# Substitutions in a nanobody designed against the UPF0235 protein BHK69_03685

A glutamate stood out at the target site as the only charged residue on its strands, set among leucines, valines and a threonine and bordered by polar loops. The target was the UPF0235 protein BHK69_03685 from Alphaproteobacteria, and the binder was a 118-residue nanobody (VHH). All structures and binding outcomes described here were computed rather than measured.

Target sequence: MPAWRESPDGLLLSVRLTPRGGRDGLDGVETLADGREVLKVRVRASPSDGEANAALVALLAKLLGLPRSRVTLVAGASARSKTVLLEGDSATLLARLAAFLAAG

Starting nanobody: QVQLVESGGGLVRPGGSLRLSCAASGSVDSILAQGWYRQAPGKQRELVARITREGTTYYADSVKGRFTISRDNAKNAVYLQMNSLKPEDTAVYYCNAFTFGGTITKYWGQGTQVTVSS

In silico complex, binder last:
């Protein structure tokens, strides 16, 4: 199962978030033991009270050139594994994501 | 398939309040998030508020502190409480839902007019 699912209306990301990671950034794609892929993301923010979730949303919006209104944490608010909805042209969003991952 | 029906629009004076309702029917278990967009004449449709299946809320900066989105799971309904209304809030308000059932699909209601005027 890939870390992202494309659709005409957007991109659905499977994310594993690491708070207190020293910096904000993408750490690449990891294949879990059950064969699922996740996009690893780290943020400086604390794990408490939605700070890490807000930082995740802000980071993805900034990296992908989206307004924050187009980035929504739709599942996993209290879990390490999260699902994020990105509204927009999925091919453009994927190209930006791939370029960032190649550079990092 | 999901159907969305809005209600609650109307004419109100500046400083007043309205409550919009959006009833969802059909494949409602596939809904990831629901929300409200608005479109003023000559402008693009913009997000006003969104609520996720887990209850996380998001608001446009222009409405933070004045508008509140909520959901009643028993009725499959989403509400937008709009307080301290301004003439700038005048628009057609559209209920929206995003679903996932192999693909992401976006659904819209037909819209309800909100007019804030002296």
């Amino acid at each position: 199962m890939p870390a992202w699912r494309e659709s005409p209306d957007g991109l659905l990301l499977s994310v594993r978030l690491t708070p207190r990671g020293g910096r904000d950034g993408l750490d690449g794609v990891e294949t879990l033991a059950d064969g699922r892929e996740v996009l690893k993301v780290r943020v400086r923010a604390s794990p408490s009270d939605g700070e890490a979730n807000a930082a995740l949303v802000a980071l993805l919006a900034k990296l992908l050139g989206l307004p924050r209104s187009r980035v929504t944490l739709v599942a996993g608010a209290s879990a390490r594994s999260k699902t994020v909805l990105l509204e927009g042209d999925s091919a453009t969003l994927l190209a930006r994501l791939a370029a960032f991952l190649a550079a990092g | 398939q999901v159907q969305l029906v809005e209600s609650g629009g109307g004419l109100v004076r500046p400083g007043g309040s309205l409550r919009l309702s959006c009833a969802a029917s059909g494949s409602v278990d596939s809904i990831l998030a629901q929300g409200w967009y608005r479109q003023a004449p000559g402008k693009q449709r913009e997000l006003v508020a969104r609520i996720t299946r887990e209850g996380t809320t998001y608001y446009a900066d222009s409405v933070k502190g004045r508008f509140t989105i909520s959901r009643d799971n028993a009725k499959n309904a989403v509400y937008l409480q709009m307080n301290s209304l301004k003439p700038e809030d005048t628009a057609v308000y559209y209920c929206n839902a995003f679903t996932f059932g192999g693909t992401i699909t976006k659904y819209w209601g037909q819209g309800t007019q909100v007019t804030v005027s002296s």

Residues are numbered sequentially along each chain, without an antibody numbering scheme. In the starting model, that glutamate, target Glu87, met binder Tyr37, Arg50 and Phe98. CDR2 lay along the target from Ser69 to Ala77, while CDR3 covered target Leu12, Leu85 and the loop from Arg5 to Asp9. Each mutant was made from the best design up to that point, called the working design.

## 1. Ile104Val

Ile104Val in CDR3 was predicted to bind better. Isoleucine had rested against target Ser7, Gly10, Leu11, Leu12 and Leu85. Valine kept the backbone hydrogen bond to Ser7, gave up Leu11 and Leu12, and reached Asp9. The shorter branched side chain may have let CDR3 settle closer to the target loop. Val104 was carried forward.

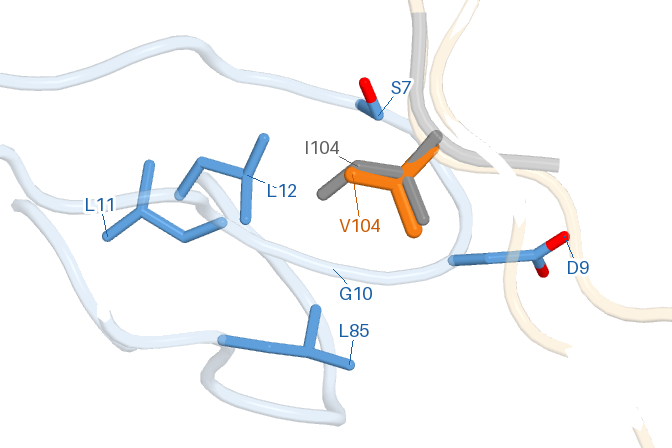
Ile104Val beside target Ser7, Asp9, Leu12 and Leu85, with the old side chain gray, the new one orange and target residues blue. Only one of the repeated predictions is pictured each time, with dashes for its possible hydrogen bonds; the description keeps to bonds found in a majority of the models.

## 2. Arg50Glu and Tyr58Phe

Against the working design, Arg50Glu with Tyr58Phe in CDR2 was predicted to give a far poorer binder. Arg50 had formed a salt bridge with target Glu87 and hydrogen bonds to Thr72 and the Ser69 backbone, while Tyr58 had bonded to the target Leu73 backbone. The mutant could not be placed reliably. Repulsion from Glu87 was a plausible cause, although loss of the tyrosine hydroxyl may have contributed.

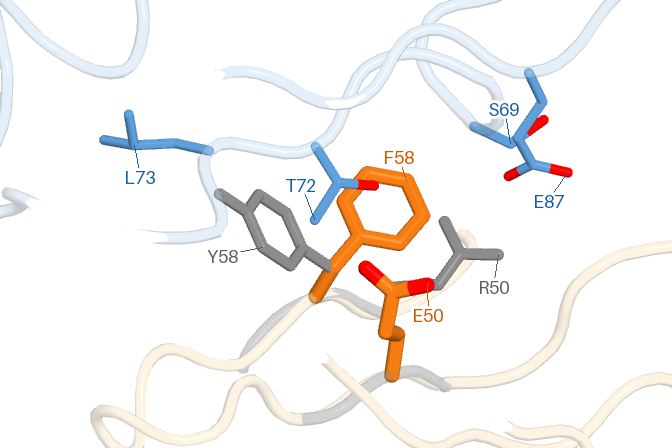
Arg50Glu and Tyr58Phe, overlaid on the earlier design's pose, with target Ser69, Thr72, Leu73 and Glu87.

## 3. Phe100Ile

When Phe100Ile was introduced into CDR3, predicted binding weakened. Isoleucine touched target Arg5 and Leu12 as phenylalanine had, but binder Val104 lost contact with target Asp9 and Leu85. A flat aromatic ring may suit the arginine and leucine better and help position the rest of the loop. Phe100 was retained.

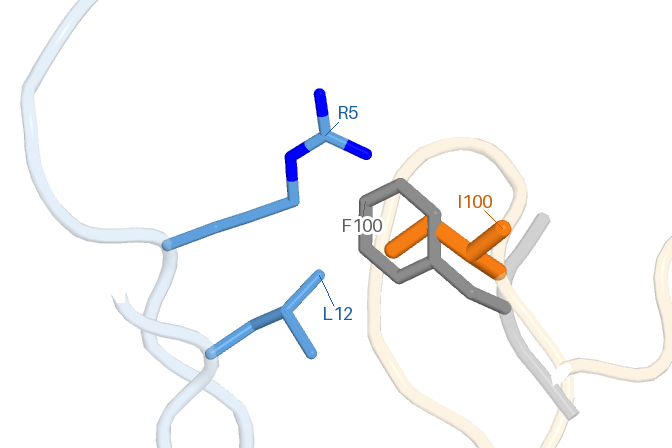
Phe100Ile beside target Arg5 and Leu12.

## 4. Phe98Val and Phe100Gly

For Phe98Val with Phe100Gly, the prediction was much worse binding. These CDR3 rings had covered target Leu85 and Glu87, and target Arg5 and Leu12, respectively. No dependable model of the complex emerged without them. Removing so much nonpolar surface probably uncovered the target leucines, though the two effects could not be separated.

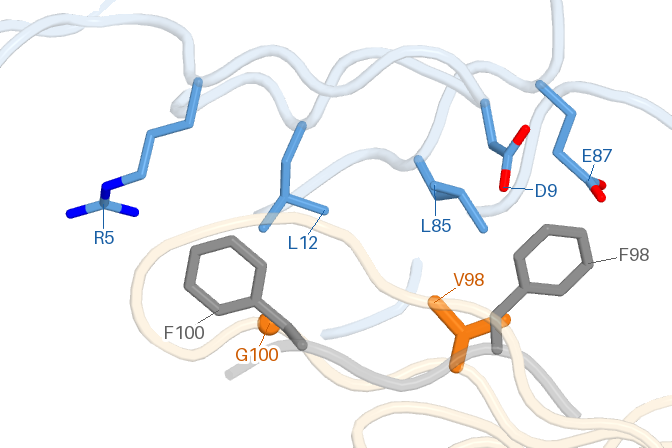
Phe98Val and Phe100Gly with target Arg5, Leu12, Leu85 and Glu87.

## 5. Phe98Asn and Val104Arg

Relative to the working design, Phe98Asn with Val104Arg was expected to bind far more weakly. Both original CDR3 residues had leaned on target Leu85, and the mutant's position was uncertain. A polar amide and a long charged side chain were presumably poor partners for that leucine, but either could have caused the loss.

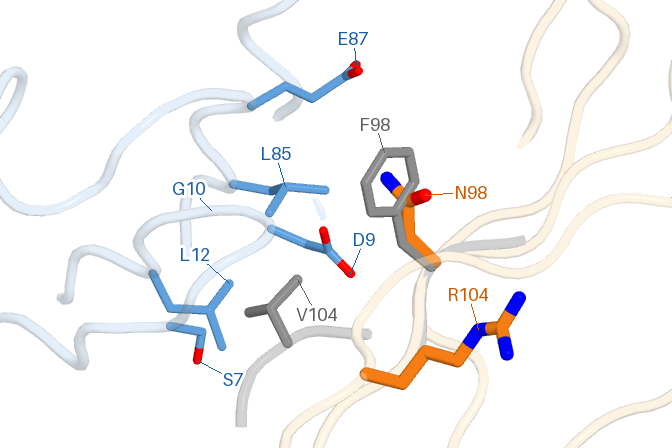
Phe98Asn and Val104Arg, overlaid on the earlier design's pose, with target Ser7, Asp9, Leu85 and Glu87.

## 6. Arg50His and Glu54Arg

When Arg50His and Glu54Arg were introduced into CDR2, computed binding fell sharply. Arg50 had paired with target Glu87, and Glu54 had hydrogen-bonded to the backbone of target Gly76 and Ala77. No convincing arrangement was found for the mutant. Histidine is shorter than arginine and mostly neutral, and arginine cannot replace a carboxylate as an acceptor, so both sets of bonds may have suffered.

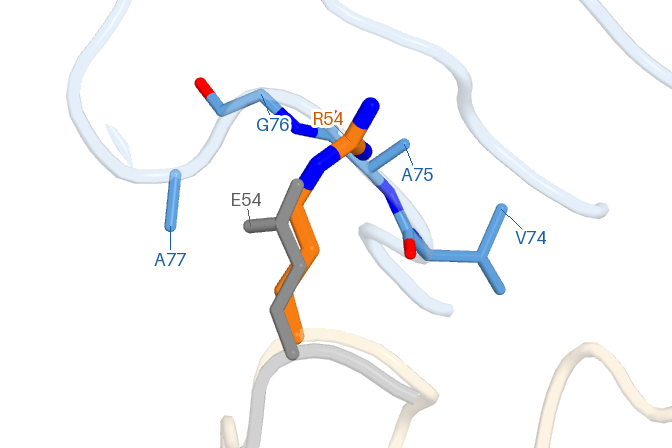
Glu54Arg, overlaid on the earlier design's pose, with target Val74, Ala75, Gly76 and Ala77.

## 7. Val104Lys

Val104Lys was predicted to be far worse. Valine had fitted between target Leu85 and the loop bearing Ser7, Asp9 and Gly10, whereas the lysine mutant had no well-defined binding position. Despite the nearby aspartate, this space apparently preferred a compact nonpolar group to a long cation. Val104 stayed.

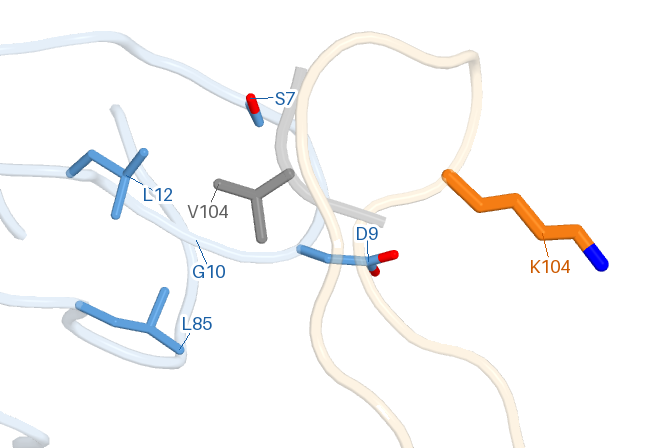
Val104Lys, overlaid on the earlier design's pose, with target Ser7, Asp9, Gly10 and Leu85.

## 8. Arg50Lys and Lys106Val

Against the working design, Arg50Lys in CDR2 with Lys106Val in CDR3 was predicted to give a better binder. Lys50 preserved the bonds to target Ser69, Thr72 and Glu87. Val106 kept the hydrogen bond to target Asp9, which used the binder's backbone and so needed no lysine. Binder Val104 gained target Leu11, while binder Tyr37 lost its bond to Glu87 and binder Phe100 drew away from target Arg5. These shifts did not clearly explain the gain, and both substitutions were carried forward without separate credit.

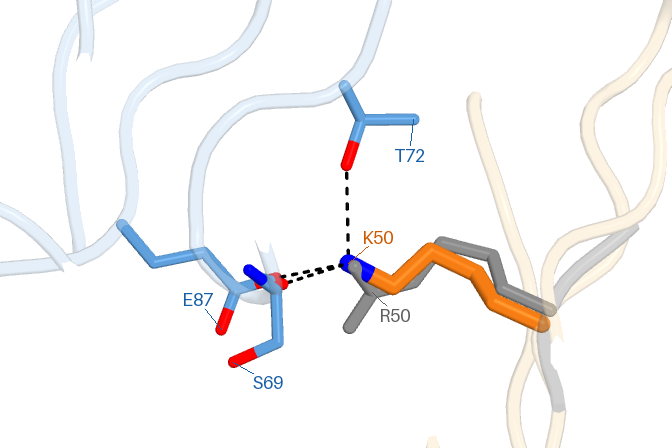
Arg50Lys beside target Ser69, Thr72 and Glu87.

## 9. Glu54Phe and Phe100Leu

When Glu54Phe and Phe100Leu were introduced, modelled binding was greatly weakened. Glu54 had held the target backbone at Gly76 and Ala77, and Phe100 had covered target Leu12. The new contacts could not be assigned with confidence. A phenyl ring cannot supply those hydrogen bonds, and leucine may have shared the drawback of isoleucine at binder position 100.

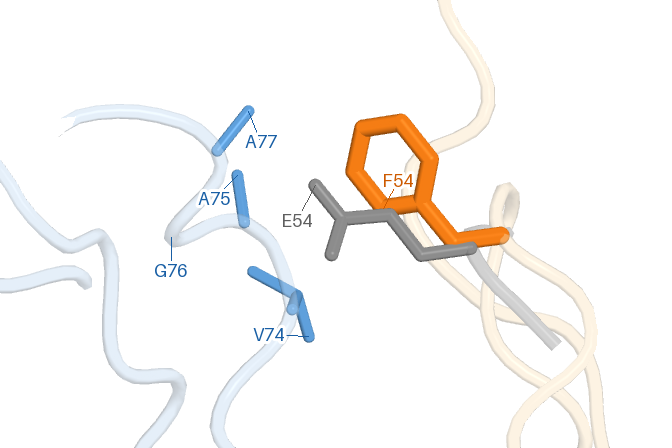
Glu54Phe beside target Val74, Ala75, Gly76 and Ala77.

## 10. Ala33Leu and Phe100Trp

For Ala33Leu with Phe100Trp, the prediction was better binding. In CDR1, alanine had only grazed target Val74, whereas leucine extended to target Thr72 and Leu85. In CDR3, tryptophan kept target Leu12 and restored contact with Arg5. Both larger side chains plausibly filled space at the interface, although their shares of the gain were unknown. Both entered the working design.

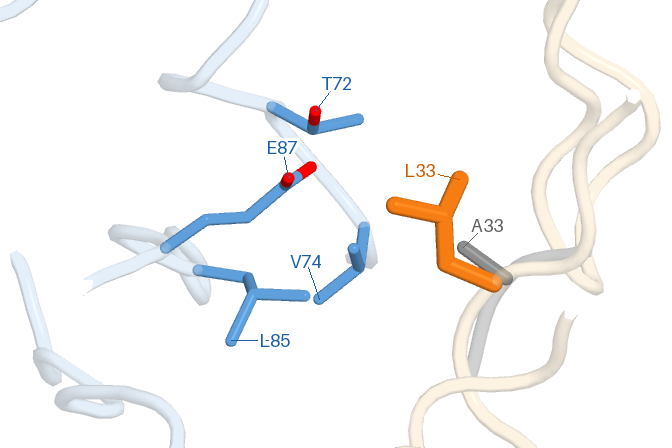
Ala33Leu beside target Thr72, Val74, Leu85 and Glu87.

## 11. Gly102Asp

Compared with the working design, Gly102Asp in CDR3 was predicted to leave a poorer binder. Like glycine, aspartate only brushed target Arg5, and no salt bridge formed. Binder Val104 meanwhile lost target Asp9 and Leu85, suggesting that glycine allowed a loop shape that seated the valine. Gly102 was kept.

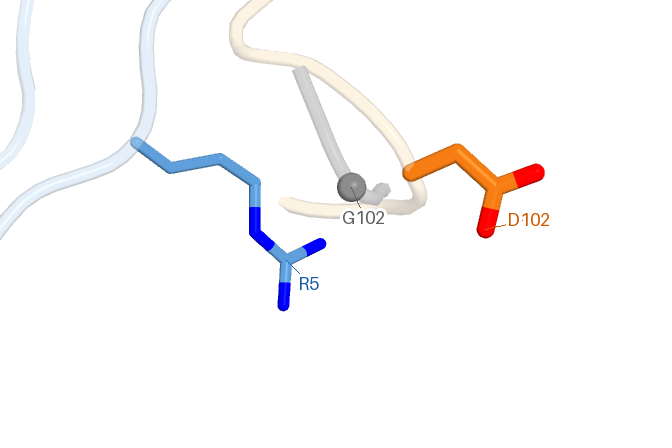
Gly102Asp beside target Arg5.

## 12. Leu33Ile

When Leu33Ile was introduced into CDR1, predicted binding declined. Isoleucine kept target Thr72 and Leu85 and added Val74, and CDR3 gained contacts with target Ser7, Pro8 and Asp9. However, binder Leu32 lost target Leu12, and binder Thr52 lost Val74. Branching nearer the backbone may have displaced these neighbours at a cost that outweighed the new contacts. Leu33 remained.

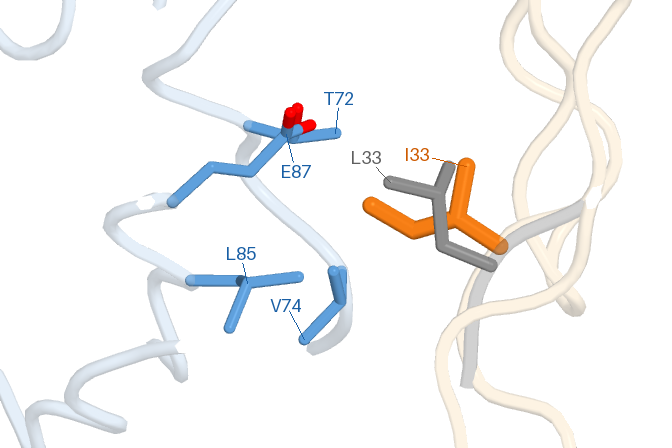
Leu33Ile beside target Thr72, Val74, Leu85 and Glu87.

## 13. Thr103His

Thr103His in CDR3 was predicted to bind better. Threonine and histidine both lay against target Ser7, so the contacts did not explain the improvement. The imidazole ring may simply have offered the target loop a broader surface. His103 was carried forward.

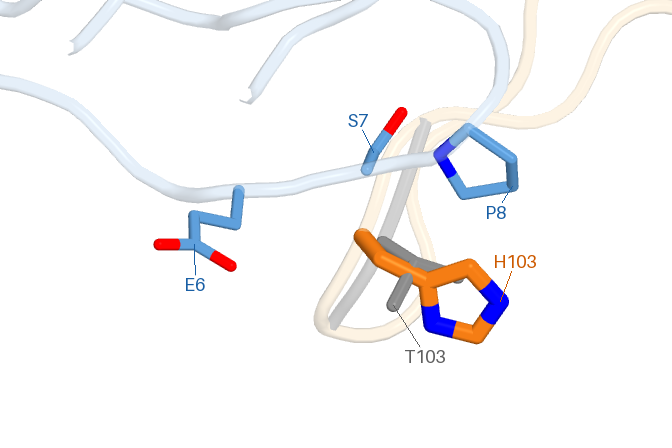
Thr103His beside target Glu6, Ser7 and Pro8.

## 14. Thr52Glu and Gly102Tyr

Against the working design, Thr52Glu in CDR2 with Gly102Tyr in CDR3 was expected to give a much poorer binder. Thr52 had rested on target Val74, and Gly102 had scarcely reached target Arg5. The mutant complex was too uncertain to interpret. A charge against the valine, a bulky ring in place of glycine, or both could have been responsible.

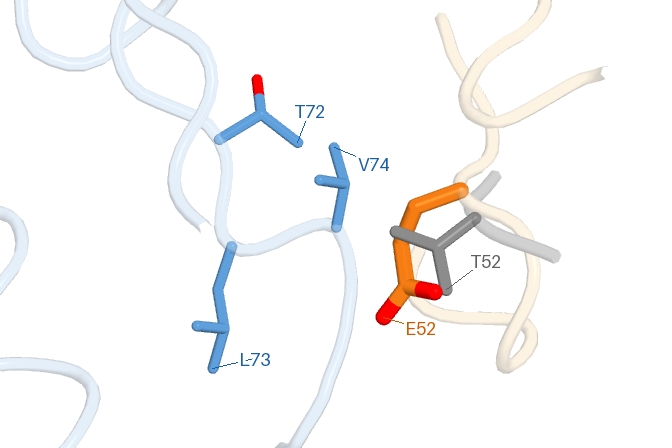
Thr52Glu beside target Thr72, Leu73 and Val74.

## 15. Leu33Tyr and Gly102Ala

When Leu33Tyr and Gly102Ala were introduced, computed binding dropped steeply. Leu33 had sat over target Thr72 and Leu85, with Gly102 at the margin near target Arg5. No reliable binding geometry remained. Tyrosine may have been too large for the space, and alanine may have restricted the CDR3 backbone.

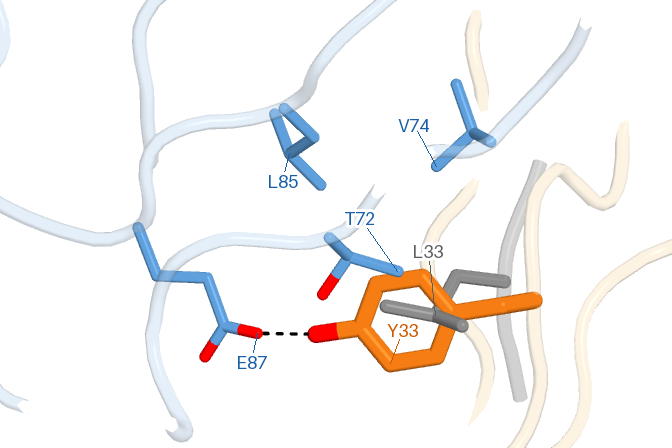
Leu33Tyr beside target Thr72, Val74, Leu85 and Glu87.

## 16. Gly102Lys and Val104Ala

For Gly102Lys with Val104Ala, the prediction was far worse binding. Lysine found no consistent partner where glycine had skimmed target Arg5. Alanine only grazed target Ser7, losing valine's backbone bond to it and the contacts with target Asp9, Gly10 and Leu85. Binder His103 also left Ser7 and binder Val106 lost its bond to Asp9, although binder Trp100 gained target Glu6, Gly10 and Leu11. Together, the substitutions appeared to have shifted CDR3 along the target loop.

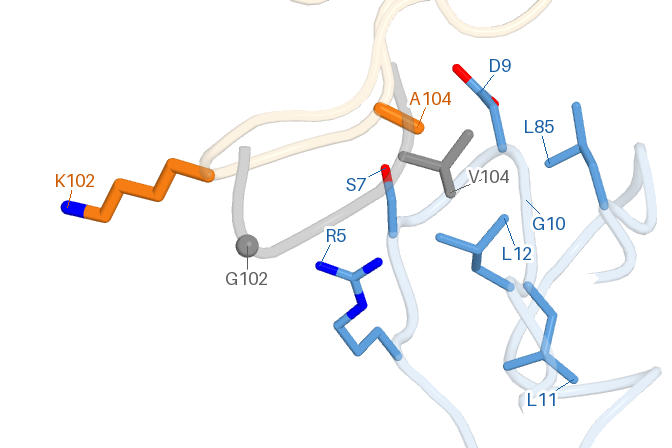
Gly102Lys and Val104Ala with target Arg5, Ser7, Asp9, Gly10 and Leu85.

## 17. Leu33Asn and Val104Leu

Relative to the working design, Leu33Asn with Val104Leu was predicted to bind much more weakly. Both original residues had touched target Leu85, and the mutant could not be positioned with confidence. Asparagine may have been too polar for that patch, while leucine may have overfilled the space that valine occupied.

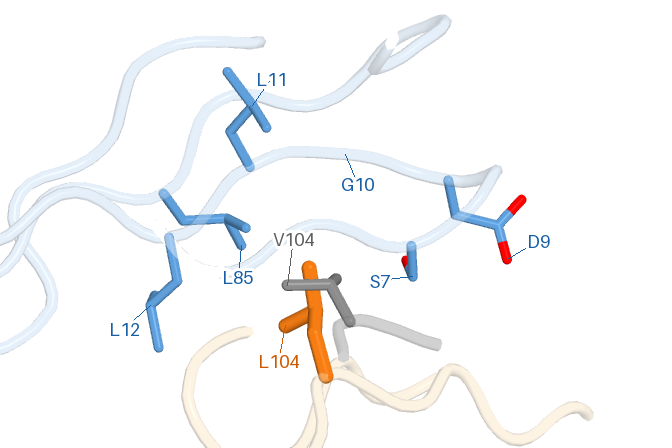
Val104Leu beside target Ser7, Asp9, Gly10 and Leu85.

## 18. Leu32Tyr

When Leu32Tyr was introduced into CDR1, predicted binding was greatly weakened. Leucine had contacted target Leu12, whereas tyrosine lay against target Val74 instead. Binder Lys50 regained a salt bridge with target Glu87 that had lapsed in the working design, but this did not compensate. The leucine pairing probably mattered more, and Leu32 was retained.

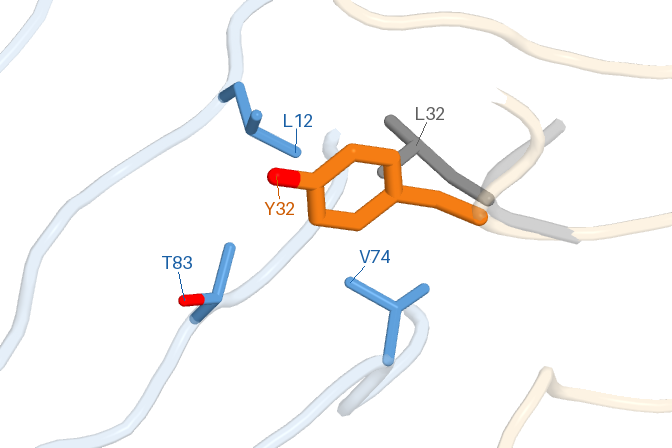
Leu32Tyr beside target Leu12, Val74 and Thr83.

## The resulting design and what the target favors

The best design overall was mutant 13, which carried Ala33Leu, Arg50Lys, Phe100Trp, Thr103His, Ile104Val and Lys106Val. It was predicted to bind far better than the starting nanobody, and its interface was modelled with confidence.

Final nanobody: QVQLVESGGGLVRPGGSLRLSCAASGSVDSILLQGWYRQAPGKQRELVAKITREGTTYYADSVKGRFTISRDNAKNAVYLQMNSLKPEDTAVYYCNAFTWGGHVTVYWGQGTQVTVSS

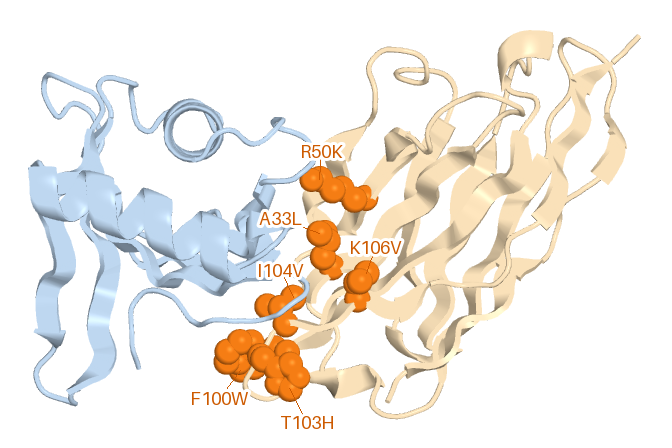
The whole final complex, with the target pale blue, the binder pale orange and side chains that differ from the start as orange spheres.

The predictions favored closely fitted nonpolar cover for target Leu12, Thr72 and Leu85, supplied by leucines at binder positions 32 and 33, aromatic rings at 98 and 100, and valine at 104. Around this core, they favored a positive side chain at 50 near target Glu87, threonine at 52 against target Val74, and glutamate at 54 facing the backbone of target Gly76 and Ala77. Along target Ser7 to Asp9, they favored histidine at 103 and backbone hydrogen bonds from 104 and 106, with glycine nearby at 102. The preferences at 50, 52, 54, 98 and 106 were less certain because those positions changed only in pairs.

Single substitutions argued against tyrosine at binder position 32, isoleucine at 33 or 100, aspartate at 102 and lysine at 104. Charges placed near an opposite target charge did not help at 102 or 104, where the predictions instead favored keeping CDR3 seated against the target loop.